Substitutions in a minibinder against bacteriohemerythrin

Target sequence: MQWTEEQYGTTVPKFDEEHKNLFRFVNQLHRSIVESKDRSIVKHNLDALVSYVVEHFRSEEEMMQSKGFEGYEAHKRSHDKFVETCANLQEQFAAGQDNITLETMQYIKNWLDSHIPNTDRQYGPFLAGG

Starting binder, 67 residues: QNKLSKLEKLEIKMRKLLAKMAKKYFNAFLAKKEGDYKGEKELLKEADEMEEEFEKMEKMRDELKNQ

Predicted starting complex, target first:
């Protein structure tokens, strides 16, 4: 995934920067699935990505809540659903389901390509200036 | 034969670099979680440099395979 202002810019510099970092984790996970023969490296990168996602969502939710953004609850429900899905995928990968790692990458990329442009941008006008 | 040895050595280097990059990304997350934002930025910059190095190795691997 490659971050561009046109496709992903939220007008909130902090979260634009965190989205760029998130794409680094996504790209690293994908590369480890393709290039690594060591499941522990893939697992480490998956765990790192999910951990970063959780922390990033917490940062967004805190700012939305502190500024009284009316879309907070719907946004948090979307975040909580994705985190739950990621936790289930981590559990399945730990149980030895190798094929699910490629499906995990496609799911993660599709979710982010929908969520950032369509959902995260809703907070931009309200949170801008932070 | 020489090409096969070079390709095998290159692939070993690529896998080792991939493992180092994985550690950098995770340590960057830990720095962020602990509020060490300067440390986070430094680790991500190092990971970007490793990414550039990895891309160079990918091109070399492709060239060796096409010889």
């Amino acid at each position: 995934m490659q971050w561009t202002e046109e496709q992903y810019g939220t007008t909130v510099p902090k979260f634009d920067e965190e989205h760029k970092n998130l794409f680094r984790f996504v790209n690293q996970l994908h590369r480890s699935i393709v290039e690594s023969k060591d499941r522990s490296i893939v697992k480490h990168n998956l765990d790192a990505l999910v951990s970063y996602v959780v922390e990033h969502f917490r940062s967004e939710e805190e700012m939305m809540q502190s500024k009284g953004f009316e879309g907070y609850e719907a946004h948090k429900r979307s975040h909580d659903k994705f985190v739950e899905t990621c936790a289930n995928l981590q559990e399945q990968f730990a149980a030895g389901q190798d094929n699910i790692t490629l499906e995990t990458m496609q799911y993660i990329k599709n979710w982010l390509d929908s969520h950032i442009p369509n959902t995260d941008r809703q907070y931009g006008p309200f949170l801008a200036g932070g | 034969q020489n090409k096969l040895s070079k390709l095998e050595k290159l692939e070993i280097k690529m896998r080792k670099l991939l493992a180092k990059m994985a550690k950098k990304y995770f340590n960057a997350f830990l720095a962020k979680k602990e509020g060490d934002y300067k440390g986070e930025k430094e680790l991500l910059k190092e990971a970007d440099e490793m990414e550039e190095e990895f891309e160079k190795m990918e091109k070399m691997r492709d060239e060796l395979k096409n010889q």

The site on bacteriohemerythrin is mostly helical, with Phe25 and Tyr52 amid polar residues such as Asn21, Arg24, Gln28 and Arg31. Two binder helices lie against it. All structures and outcomes here come from computation, with nothing measured experimentally. Each round alters the incumbent, the best design so far, and every substitution is in the binder.

Round 1. Leu18 to Ala and Phe26 to Leu trim the first helix. Leu18 rests against target Arg31, Ser32 and Glu35, its backbone hydrogen-bonded to Gln28, while Phe26 covers target His44 and Ala48. The pair leaves a weaker predicted binder. No reliable pose emerges; lost nonpolar surface at either position could be responsible.

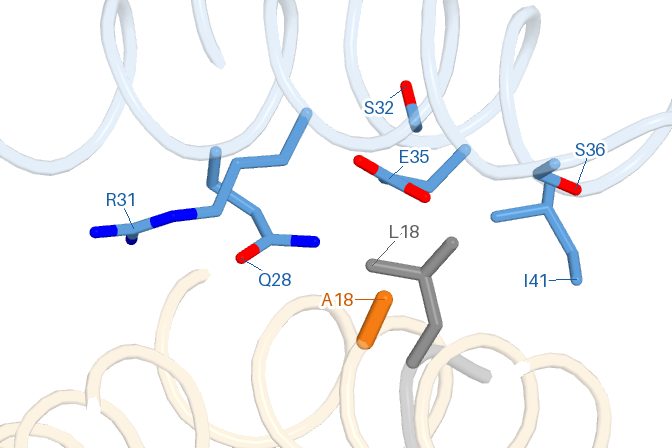
Leu18 to Ala near target Gln28, Arg31, Ser32 and Glu35, with the old side chain gray, the new one orange and target residues blue. Throughout, dashed lines are the polar contacts of just the one model drawn; the text goes by what most predictions agree on, which may be fewer bonds.

Round 2. Leu18 to Trp enlarges the same side chain beside target Arg31 and Ser32. Predicted binding comes out weaker than the incumbent's. The model cannot place this variant with confidence, perhaps because the indole ring needs more room than the spot offers.

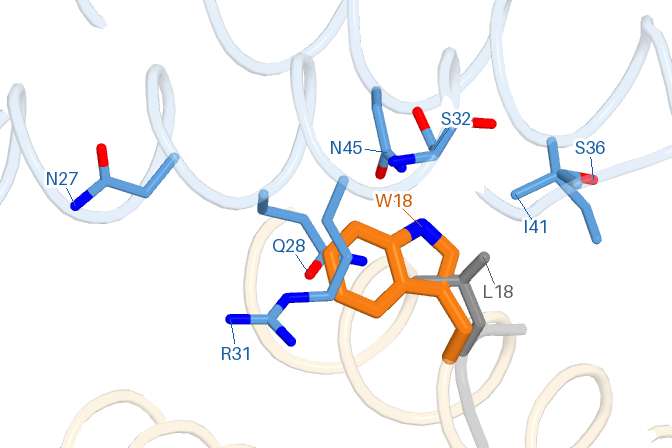
Leu18 to Trp, overlaid on the earlier design's pose, near target Gln28, Arg31 and Ser32.

Round 3. Leu44 to Phe changes a second-helix residue that touches only target Asn21. The modelled complex is far more stable, and this variant becomes the incumbent. The ring reaches target Asn21, Arg24, Phe25 and Tyr52, probably filling space that leucine leaves open. Elsewhere, binder Ala19 loses its contact with target Ile41, and binder Glu58 its salt bridge to Arg31.

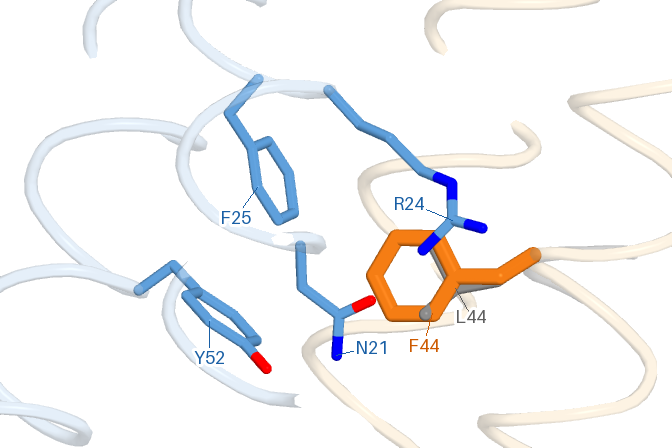
Leu44 to Phe among target Asn21, Arg24, Phe25 and Tyr52.

Round 4. Tyr25 to Trp replaces a ring lying against target Arg24, Phe25 and Gln28. Predicted binding deteriorates sharply. Tryptophan keeps the latter two contacts, but binder Leu18 loses its hold on target Gln28 and Ser32. The wider ring may shift the first helix.

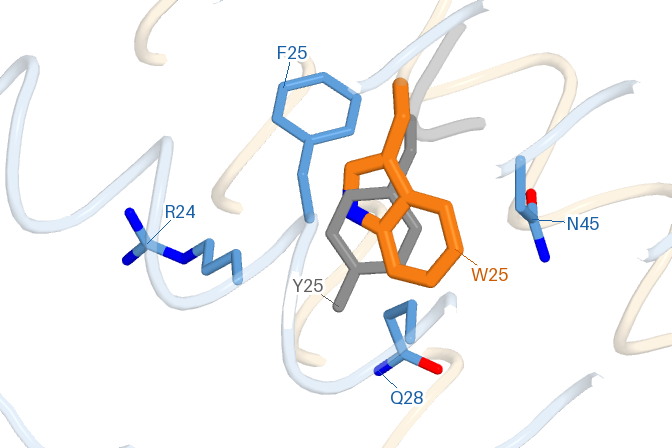
Tyr25 to Trp beside target Arg24, Phe25 and Gln28.

Round 5. Lys32 to Ser comes with Asp48 to Glu. The lysine forms a salt bridge with target Glu18 and touches Tyr52 and Glu55, though it sits near the like-charged Lys14; the aspartate pairs with target Arg24. The prediction places this variant below the incumbent. Glutamate keeps the Arg24 bridge, whereas serine only grazes Tyr52. Losing the lysine's contacts is a plausible cause, but neither substitution is tested alone.

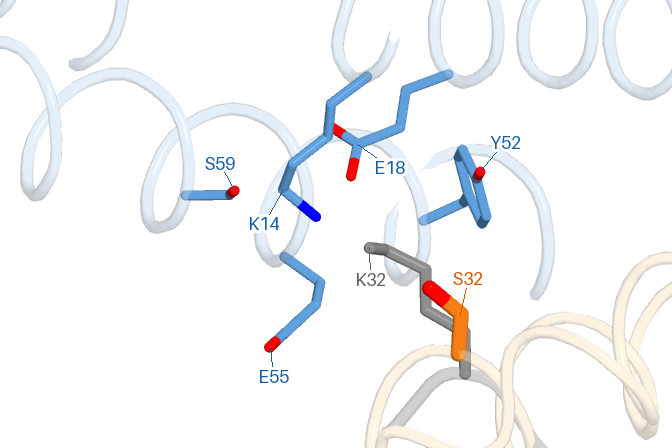
Lys32 to Ser near target Lys14, Glu18, Tyr52 and Glu55.

Round 6. Phe29 to Gly removes a ring that lies on target Ser51, Tyr52 and Glu55. Predicted affinity is roughly maintained, and the incumbent stays. Glycine hardly reaches target Phe25 and Tyr52, while binder Lys33 picks up Glu55. The ring apparently contributes less than its contacts suggest.

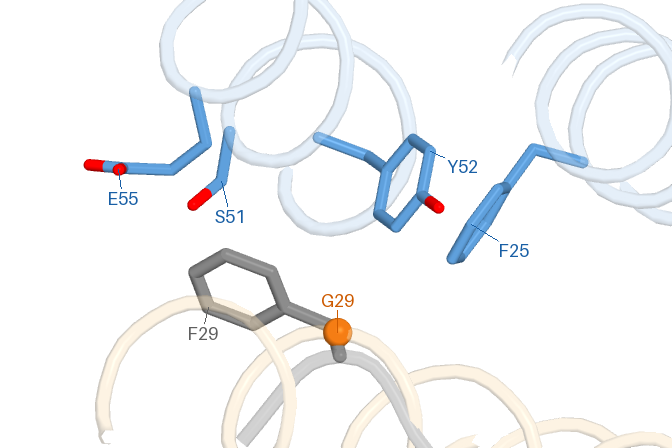
Phe29 to Gly opposite target Ser51, Tyr52 and Glu55.

Round 7. Phe26 to Glu and Phe44 to His alter the ring on target His44 and the ring among target Asn21, Arg24, Phe25 and Tyr52. Together they leave a much weaker predicted binder. There is no dependable pose. Both make a nonpolar contact more polar, and their effects cannot be separated.

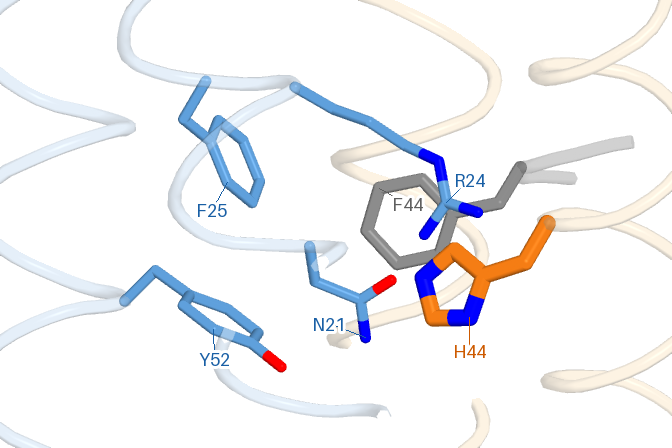
Phe44 to His among target Asn21, Arg24, Phe25 and Tyr52.

Round 8. Leu18 to Val is paired with Glu40 to Phe. The leucine now lies against target Arg31, Ser32 and Ser36, and the glutamate hydrogen-bonds to target Asn21 and Tyr52. Predicted binding comes out far weaker than the incumbent's. The pose is uncertain, but valine has less reach and phenylalanine cannot make those hydrogen bonds, so either could contribute.

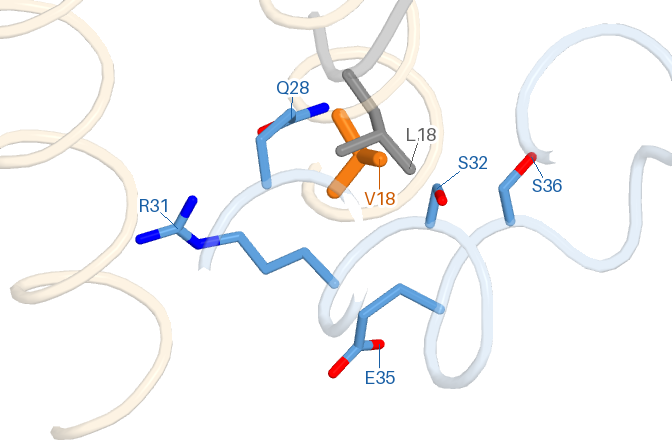
Leu18 to Val near target Arg31, Ser32 and Ser36.

Round 9. Ala22 to Arg accompanies Glu51 to Met. The alanine's backbone hydrogen-bonds to target His44, and the glutamate forms a salt bridge with target Arg31. The modelled complex is much less stable. With no trustworthy pose to inspect, crowding by the long arginine is only a possible explanation.

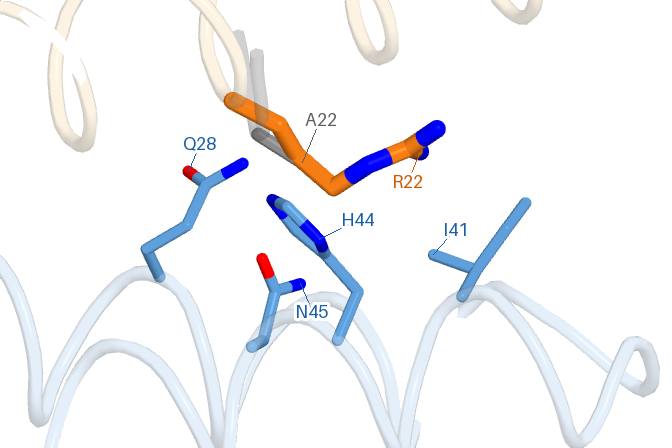
Ala22 to Arg near target Gln28, Ile41, His44 and Asn45.

Round 10. Leu18 to Ile and Met21 to Glu change the leucine beside target Arg31, Ser32 and Ser36 and a methionine that just brushes Gln28 and Arg31. Predicted binding improves, and both are carried forward. Isoleucine keeps the backbone bond to target Gln28 and trades Ser36 for Glu35, while glutamate settles against Gln28. A reshaped side chain of the same size, an acid near Arg31, or both may help.

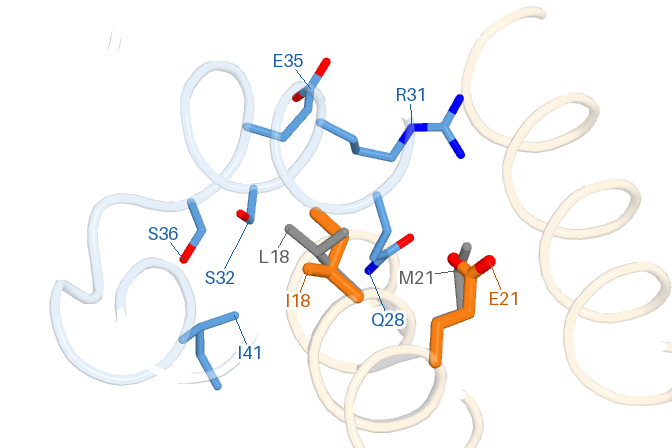
Leu18 to Ile and Met21 to Glu beside target Gln28, Arg31, Ser32 and Glu35.

Round 11. Asp48 to Ser replaces the acid paired with target Arg24. The calculation ranks it below the incumbent. Serine is short and neutral and scarcely meets the arginine, so the missing salt bridge likely explains the drop.

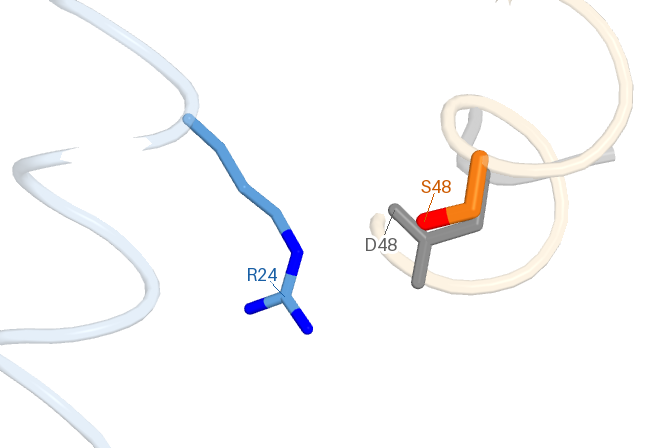
Asp48 to Ser opposite target Arg24.

Round 12. Phe44 to Glu puts an acid in place of the ring against target Asn21, Arg24 and Phe25. Predicted affinity decreases steeply. No convincing pose is found. Despite the nearby arginine, this spot seems to need a broad nonpolar face, consistent with phenylalanine's advantage over leucine.

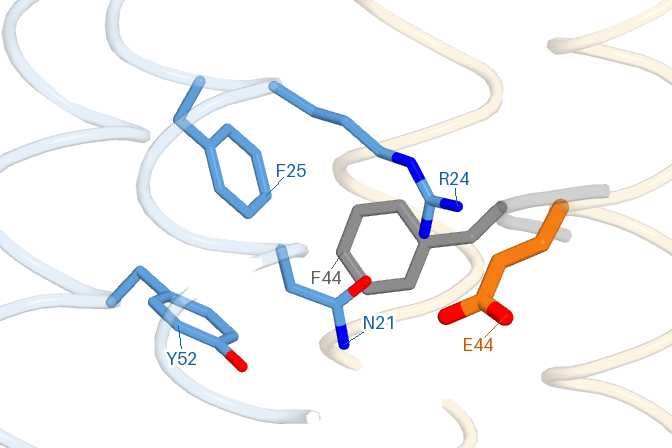
Phe44 to Glu among target Asn21, Arg24, Phe25 and Tyr52.

Round 13. Ala22 to Ser and Phe29 to Met change the residue whose backbone bonds to target His44 and the ring on target Ser51, Tyr52 and Glu55. They leave a stronger predicted binder, the new incumbent. Serine hydrogen-bonds to target Gln28 and Asn45, methionine lies against target Phe25, Ser51 and Tyr52, and binder Lys33 meets Glu55. Both the small hydroxyl and the flexible chain plausibly fit well, and neither can be credited alone.

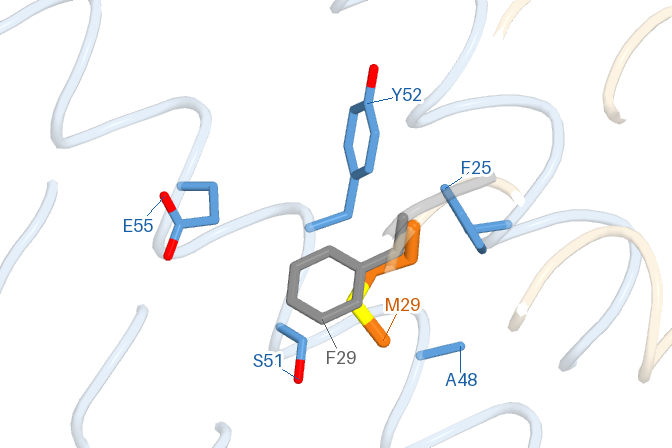
Phe29 to Met near target Phe25, Ser51 and Tyr52.

Round 14. Tyr25 to Met and Phe26 to Ser remove two rings, one on target Arg24, Phe25 and Gln28, the other on target His44 and Ala48. Predicted binding comes out about equal, so the incumbent stays. Methionine keeps tyrosine's partners and serine hydrogen-bonds to His44, although binder Lys32, Glu40 and Phe44 lose touch with target Tyr52. Gains and losses may cancel.

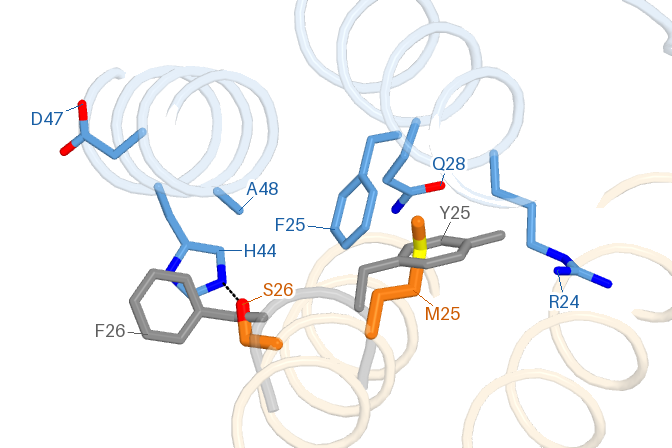
Tyr25 to Met and Phe26 to Ser near target Arg24, Phe25, Gln28 and His44.

Round 15. Tyr25 to Trp returns, with Arg61 to Asn. The tyrosine touches target Arg24, Phe25 and Gln28, and the arginine pairs with target Glu35. The modelled complex is far less stable. Asparagine finds no lasting partner, while tryptophan retains tyrosine's contacts. Round 4 suggests that tryptophan is costly by itself, though its contacts here do not show why.

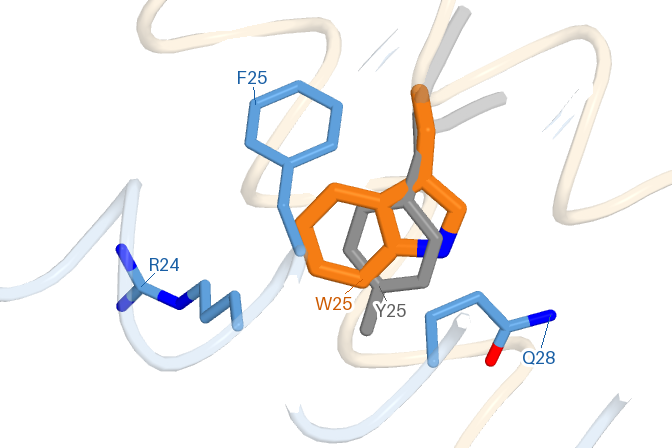
Tyr25 to Trp against target Arg24, Phe25 and Gln28.

Round 16. Glu51 to Val replaces a second-helix acid that forms a salt bridge with target Arg31. Predicted binding improves, and the substitution is kept. Valine nestles against Arg31, binder Glu21 gains a hydrogen bond to target Gln28, and binder Asp48 adds packing against Arg24. Glu21 also pairs with Arg31 in this model, so the acid at 51 may be redundant.

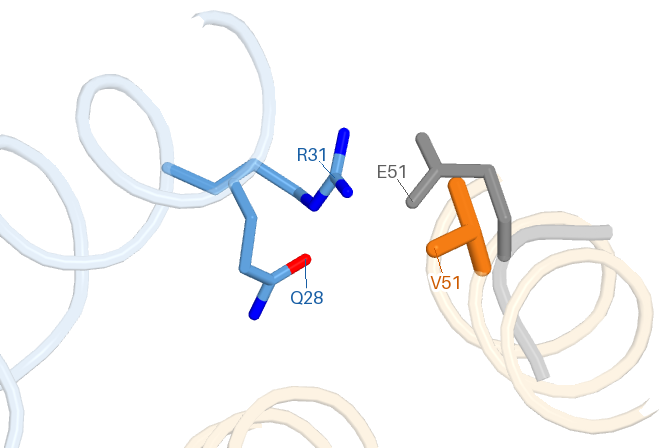
Glu51 to Val near target Gln28 and Arg31.

The best design overall carries Ile18, Glu21, Ser22, Met29, Phe44 and Val51. It is predicted to bind far better than the starting binder, with a confidently modelled interface.

Final sequence: QNKLSKLEKLEIKMRKLIAKESKKYFNAMLAKKEGDYKGEKELFKEADEMVEEFEKMEKMRDELKNQ

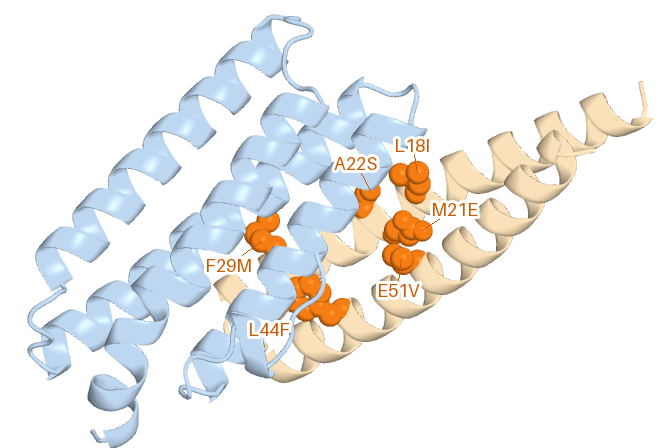
The final complex, with the target pale blue, the binder pale orange and side chains that differ from the start as orange spheres.

Against this target, the predictions most clearly favor phenylalanine at binder position 44, against target Phe25 and Tyr52, and aspartate at 48, facing Arg24. Around target Arg31, they favor valine at 51 and the combination of a mid-sized aliphatic residue at 18 with glutamate at 21. Serine at 22 and methionine at 29 do well together, although 29 also tolerates glycine. Positions 25 and 26 accept either their original rings or methionine and serine as a pair. Binder Lys32, Glu40 and Arg61 supply polar contacts that seem worth keeping, though none is tested alone. The predictions argue against tryptophan at 18 or 25, an acid at 44 and loss of the charge at 48.